Student: The target is a permease from Alphaproteobacteria. Its site mixes greasy leucines and small alanines with polar and charged residues, mostly along helices. How can a 66-residue minibinder cover the nonpolar parts while satisfying the polar ones?

Target: MTSHTPETLIDISTDLLRSLHDSLRRARKASETYLAQFEADLEINPDTAALKPQIAKLDGLIRDIQKVEKTLVDHEKTSGATGMVAFDLCAARDEIERRLAGLRAAIHDADAAGGDG

Starting binder: SEIEESMEEAKEGLDEAIELIDEREAILESGESDPESKKKIQELLEEAIEILEETIKTLKKIIEAL

In silico complex, binder last:
């Protein structure tokens, strides 16, 4: 059994959820691009009309993907205190490190400007 | 767990569908418009749709279990 701490399980689940959400977004975008290309190709190639039933299915699937994406966002809000804390800590740490680096640079510049000419 | 296994399975289906769609784009970018290339493009779309349909069913069941 590898589940010694709840935080480890939460971190694994959060990474998998994020990866799944990213894959959903990428699949939706790829499918939307295909749809746009189909419409353009239909104007040029009459044979493209044979794909209309499959394209109608794809359009429906794009909408289903959008609903799943929305549901994942809604679940993050509903369960968000614990999951958002773990998620926020990673993003907050990166943001704090960025701000501290900026502060160190500003303090260094102020000392240099005041001391040298 | 069964939920995490199902989520990984769903992610793999999404990634595979993306690869099939990207393969179609590669054929179009090459400029090939012969009948074999057109048939391949249609087969790639049909396969991507089937994978997406199955994957979305799995995702909906997973989300309802959450």
């Amino acid at each position: 059994m590898t589940s010694h701490t709840p935080e480890t399980l939460i971190d694994i689940s959060t990474d998998l959820l994020r990866s799944l959400h990213d894959s959903l977004r990428r699949a939706r975008k790829a499918s939307e691009t295909y749809l746009a290309q189909f419409e353009a190709d239909l104007e040029i190639n009459p044979d493209t009309a044979a794909l209309k039933p499959q394209i109608a299915k794809l359009d429906g699937l794009i909408r289903d993907i959008q609903k799943v994406e929305k549901t994942l966002v809604d679940h993050e809000k509903t369960s968000g205190a614990t999951g958002m804390v773990a998620f926020d800590l990673c993003a907050a740490r990166d943001e704090i490190e960025r701000r501290l680096a900026g502060l160190r640079a500003a303090i260094h510049d102020a000392d240099a400007a005041g001391g040298d000419g | 767990s069964e939920i995490e296994e199902s989520m990984e399975e769903a992610k793999e289906g999404l990634d595979e569908a993306i690869e099939l769609i990207d393969e179609r784009e590669a054929i179009l970018e090459s400029g090939e418009s012969d009948p074999e290339s057109k048939k391949k493009i249609q087969e790639l779309l049909e396969e991507a749709i089937e994978i997406l349909e199955e994957t979305i069913k799995t995702l909906k069941k997973i989300i309802e279990a959450l």

Tutor: We can explore that through mutations of the binder's two helices, comparing each variant with the template, the best design so far. All structures and outcomes here are computed, not measured. Mutated residues always belong to the binder, and the partners they touch belong to the target.

Student: Leu14, in the first helix, rests against the target's Ser23, Leu24 and Ala27. In which direction does Leu14 to Phe push predicted binding?

Tutor: Downward. No reliable bound arrangement emerges, so the new contacts are unknown. The ring may be too bulky for this spot.

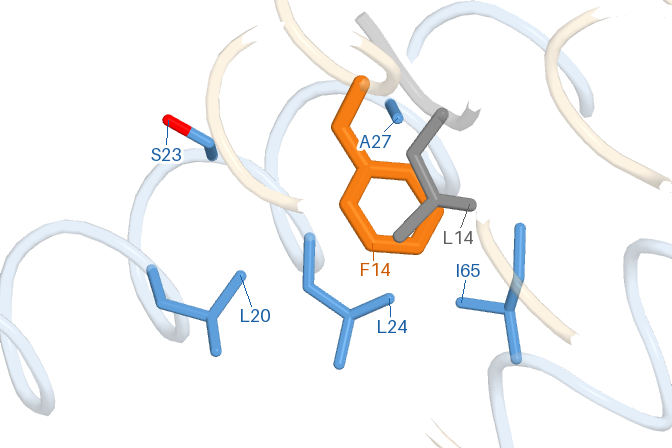
Leu14 to Phe near Ser23, Leu24 and Ala27, with the old side chain gray, the new one orange and target residues blue. Here and below, any dashes link polar atoms that lie close in one sampled model; the discussion ignores those that don't recur across predictions.

Student: Leu52, in the second helix, touches the target's Leu61. Is Leu52 to Lys predicted to be affinity-enhancing, affinity-reducing or neutral?

Tutor: Strongly affinity-reducing, and the binder's placement becomes uncertain. Burying a charge against leucine is probably costly.

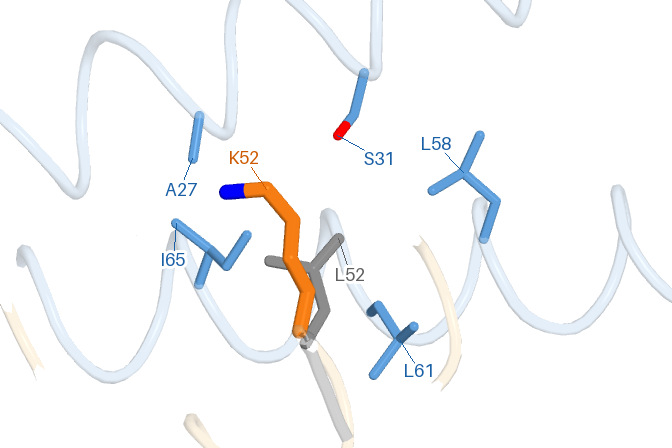
Leu52 to Lys, overlaid on the template's pose, near target Leu58, Leu61 and Ile65.

Student: Lys11 lies against the target's Ser19. Does Lys11 to His weaken or strengthen the modelled association?

Tutor: It weakens it. Histidine keeps that contact and adds a hydrogen bond to Ser23, while the binder's Glu4 loses one to the target's Ser13. That exchange doesn't clearly explain the decline.

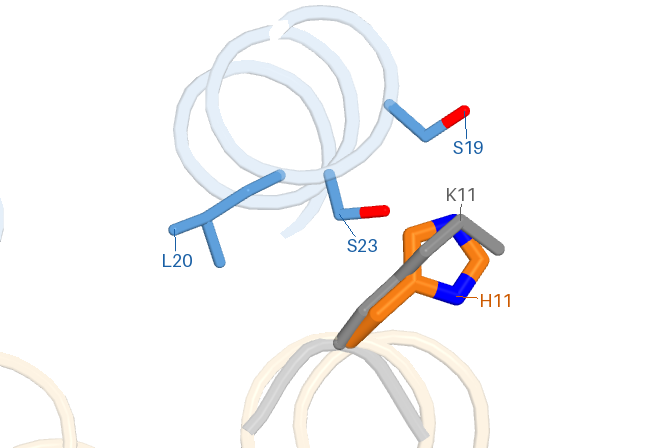
Lys11 to His near target Ser19 and Ser23, with the old binder overlaid on the new pose.

Student: Ile41 grazes the target's Tyr34, and Glu46 touches and hydrogen-bonds to its Gln54. Where do Ile41 to Thr and Glu46 to Lys together push predicted binding?

Tutor: Nowhere; it stays about level, and the template stands. Thr41 has no steady partner, and Lys46 touches Gln54 without the hydrogen bond. That bond may be dispensable, though paired mutations can mask each other.

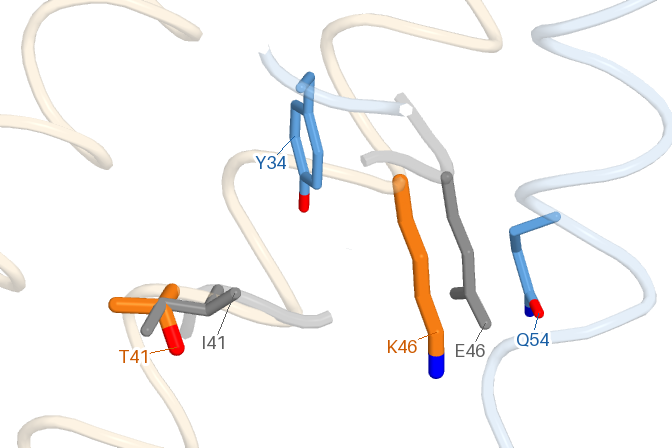
Ile41 to Thr and Glu46 to Lys, with target Tyr34 and Gln54.

Student: Asp15 hydrogen-bonds to the target's Ser23 and forms a salt bridge with its Arg26. How would you classify the predicted effect of Asp15 to Tyr?

Tutor: Sharply affinity-reducing, with no trustworthy pose. A small carboxylate can serve both partners, which a large neutral ring probably cannot.

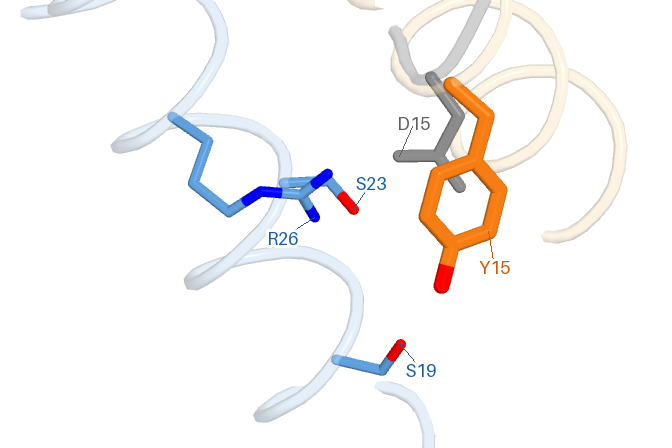
Asp15 to Tyr, overlaid on the template's pose, near target Ser23 and Arg26.

Student: Glu53 touches the target's Leu61, and Ile56 touches Leu61, Asp64 and Ile65. Do Glu53 to Pro and Ile56 to Leu weaken or strengthen the computed association?

Tutor: They weaken it, leaving the docking uncertain. Proline lacks the backbone NH that a helix needs, making it a suspect, but neither mutation appears alone.

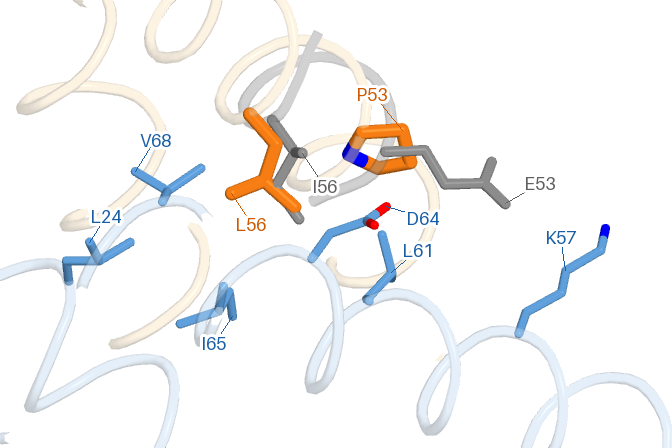
Glu53 to Pro and Ile56 to Leu near target Leu61, Asp64 and Ile65.

Student: Back at Leu52, against the target's Leu61, which way does Leu52 to Val push predicted binding?

Tutor: Steeply downward, without a dependable pose. Being nonpolar seems insufficient: valine is shorter and less suited to helices.

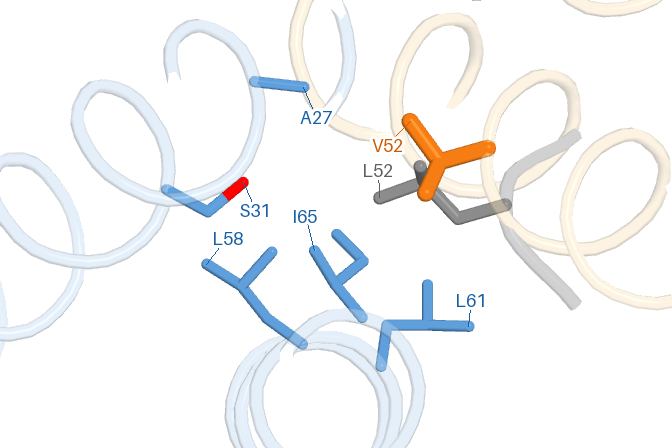
Leu52 to Val near target Leu58, Leu61 and Ile65.

Student: Glu8 leans on the target's Leu16. Is Glu8 to Gly expected to enhance affinity, reduce it or be neutral?

Tutor: Roughly neutral, so the template stays. Glycine only brushes Leu16, suggesting that the glutamate's contact contributes little.

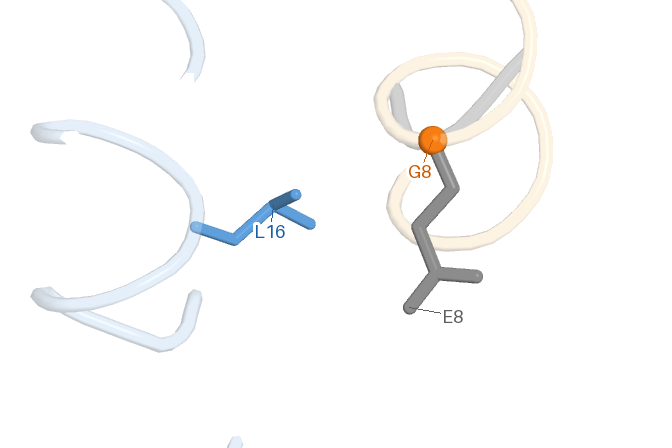
Glu8 to Gly beside target Leu16, with the old binder overlaid on the new pose.

Student: Does Leu14 to Gln, replacing the leucine that meets Ser23, Leu24 and Ala27, weaken or strengthen the predicted association?

Tutor: It weakens it, and the binder finds no settled position. Glutamine is similar in size, but its polar amide probably suits this largely nonpolar patch poorly.

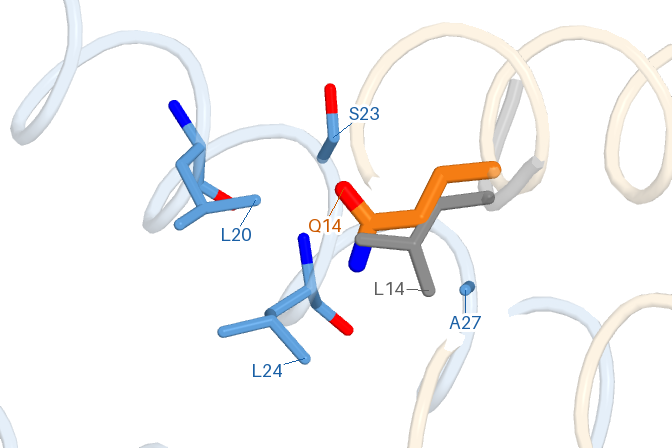
Leu14 to Gln, overlaid on the template's pose, near target Ser23, Leu24 and Ala27.

Student: And Leu52 to His, at the contact with the target's Leu61? Where does modelled binding go?

Tutor: Downward, though less than with lysine or valine, and again the pose is unclear. A flat, polar ring presumably cannot reproduce leucine's greasy fit.

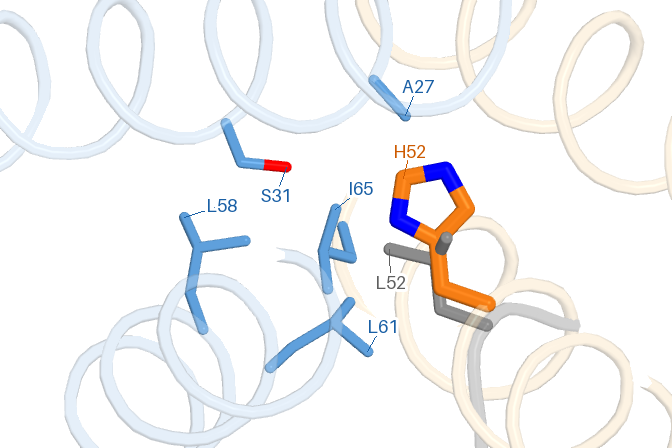
Leu52 to His near target Leu58, Leu61 and Ile65.

Student: Leu14 to Ile puts an isomer against Ser23, Leu24 and Ala27. How is its predicted effect classified?

Tutor: Strongly affinity-reducing, with no convincing placement. Isoleucine branches closer to the backbone, so shape appears to matter even when size and greasiness match.

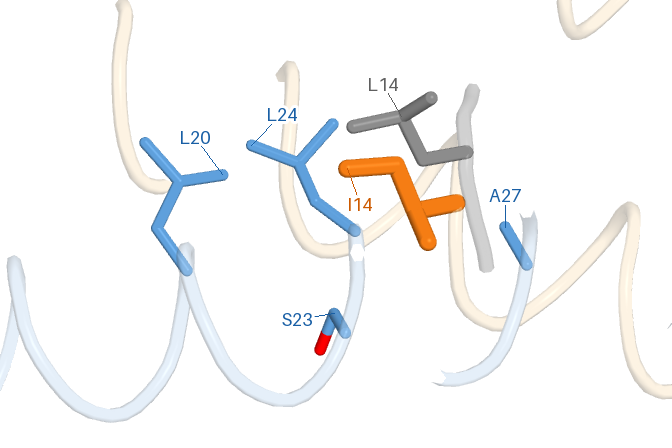
Leu14 to Ile near target Leu20, Ser23, Leu24 and Ala27.

Student: Glu25, late in the first helix, hardly reaches the target's Thr33 and Gln37. Does Glu25 to Met weaken or strengthen the modelled association?

Tutor: It strengthens it, and this variant becomes the template. Met25 settles against Tyr34 and Gln37, where a flexible nonpolar chain plausibly covers the aromatic ring better than a carboxylate. The binder also shifts, and its Arg24 loses contact with both those residues.

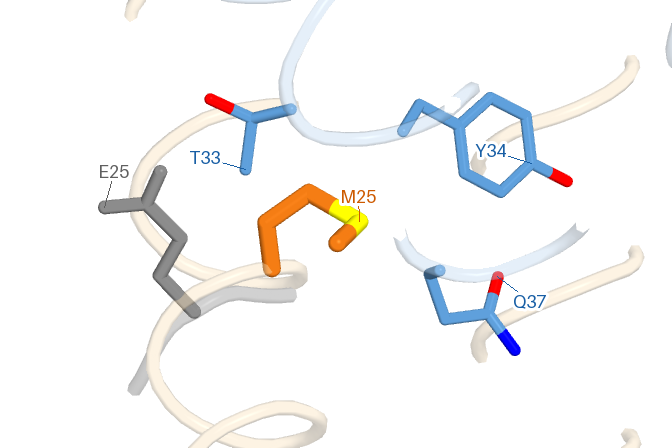
Glu25 to Met near target Thr33, Tyr34 and Gln37, with the old binder overlaid on the new pose.

Student: In this template, Lys60 lies against the target's Val68. In which direction does Lys60 to Phe push predicted binding?

Tutor: Far downward, and no credible pose remains. Phenylalanine beside valine sounds chemically reasonable, so the contacts don't explain this result.

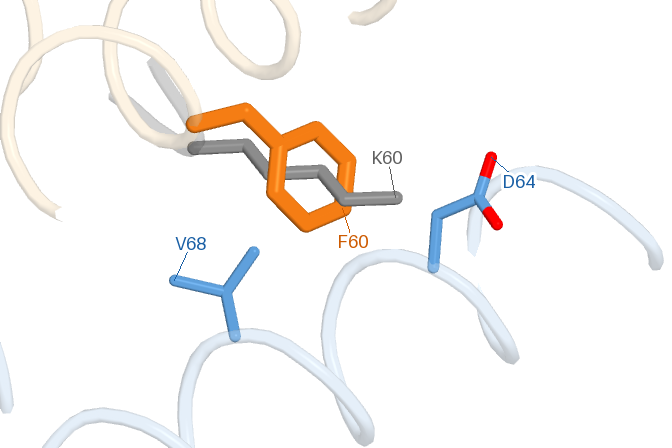
Lys60 to Phe near target Asp64 and Val68.

Student: Arg24 now forms a salt bridge with the target's Asp111. How would you classify Arg24 to Asp for predicted affinity?

Tutor: Greatly affinity-enhancing, so Asp24 joins Met25 in the template. It touches and hydrogen-bonds to Tyr34. The binder shifts again: its Ile21 and Leu28 gain contact with Tyr34, and its Lys38 pairs with the target's Asp47. Arginine may have been holding a less favorable pose, whereas the short acid suits the tyrosine's hydroxyl.

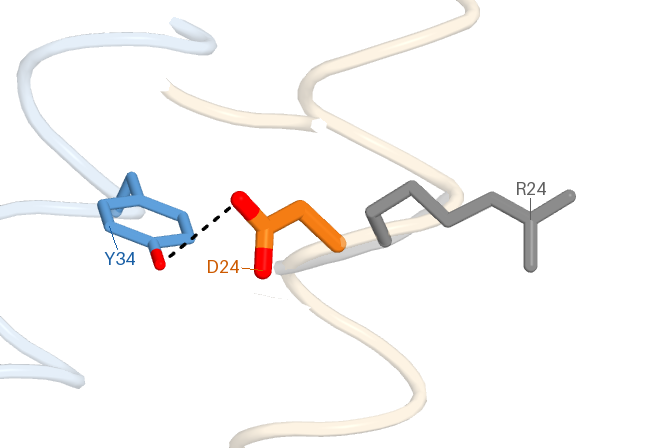
Arg24 to Asp beside target Tyr34, with the old binder overlaid on the new pose.

Student: Lys60 now just grazes the target's Asp64, while Ile63 covers Val68, Thr71 and Leu72. Do Lys60 to Asn and Ile63 to Thr weaken or strengthen the computed association?

Tutor: They do neither appreciably, and they aren't kept. Asn60 skims Val68, and Thr63 retains only Thr71. Small contact gains along the first helix may compensate, or this end may simply be forgiving.

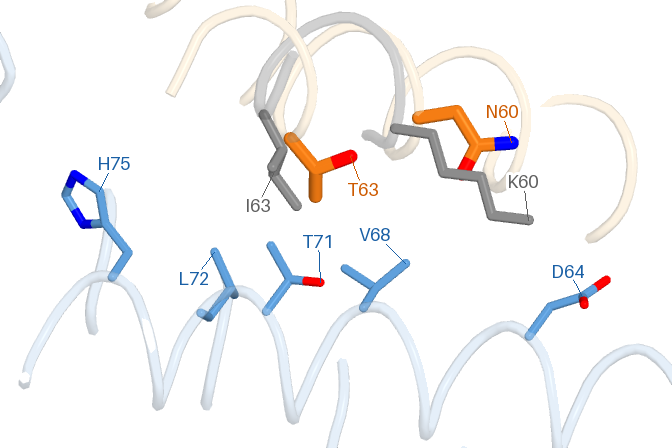
Lys60 to Asn and Ile63 to Thr near target Asp64, Val68, Thr71 and Leu72.

Student: Leu14 currently touches the target's Ser23 and Leu24. Which way does Leu14 to His push predicted binding?

Tutor: Sharply downward. Histidine touches Leu16, Ser19, Leu20 and Ser23, and hydrogen-bonds to Ser23. But it leaves Leu24, and the binder slides, pulling its Met7 and Glu8 off the target's Leu16. The new contacts apparently cannot replace leucine's fit.

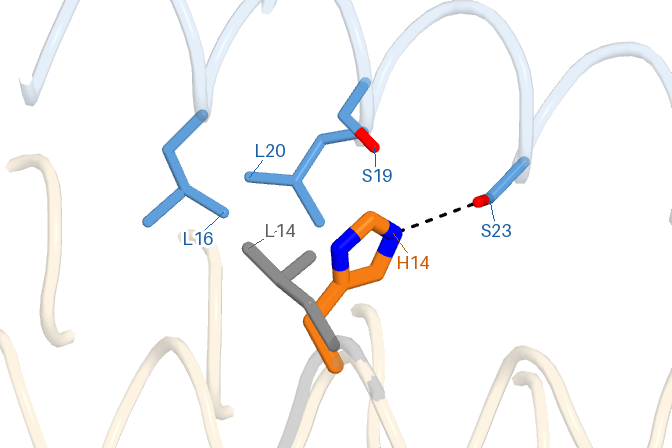
Leu14 to His near target Leu16, Ser19, Leu20 and Ser23, with the old binder overlaid on the new pose.

Student: Ile18 rests on the target's Arg26 and Ala27, and Lys60 still grazes Asp64. Are Ile18 to Thr and Lys60 to Phe together predicted to be affinity-enhancing, affinity-reducing or neutral?

Tutor: Affinity-enhancing, and both enter the template. Thr18 only brushes Arg26, Ala27 and Ala30, Phe60 lies against Asp64 and Val68, and the binder's Leu14 regains Ala27. Phe60 alone fared badly before Asp24 arrived, so the shifted pose or the smaller Thr18 may accommodate it. Neither mutation can take sole credit.

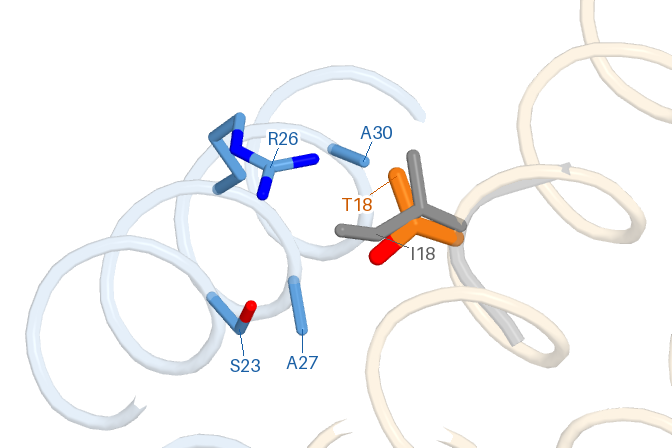
Ile18 to Thr near target Arg26, Ala27 and Ala30.

Student: Which design is best overall?

Tutor: That one, carrying Thr18, Asp24, Met25 and Phe60. It is predicted to bind far better than the starting design, with a confidently modelled interface.

Final binder: SEIEESMEEAKEGLDEATELIDEDMAILESGESDPESKKKIQELLEEAIEILEETIKTLFKIIEAL

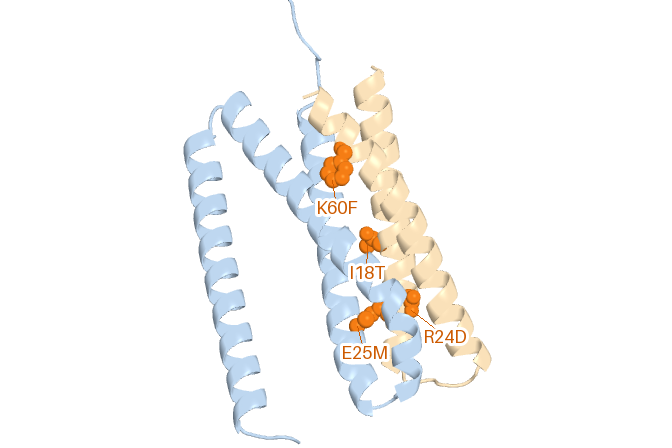
The whole final complex, with the target pale blue, the binder pale orange and the changed side chains as orange spheres.

Student: So what does this target want from a binder?

Tutor: The predictions favor leucine at binder position 14, against the target's Ser23, Leu24 and Ala27, and at 52, against its Leu61. Every replacement tried there fares worse, even similar nonpolar ones. They also favor keeping Asp15 for the target's Ser23 and Arg26, and lysine over histidine at 11. Around the target's Tyr34, they favor a short hydrogen-bonding acid at 24 and a flexible nonpolar chain at 25.

The binder's Met7, Ile21, Leu45, Ile49 and Leu59 supply further nonpolar contact, though no variant tests them. Position 8 looks tolerant, as do 41, 46 and 63, judging only from paired mutations. Phenylalanine at 60 is favored only in the setting that includes Thr18 and Asp24.

The predictions argue against reshaping the two key leucines, putting a bulky ring at 15 and, less certainly, placing proline within a helix. They also warn against trading a close nonpolar fit for an extra hydrogen bond.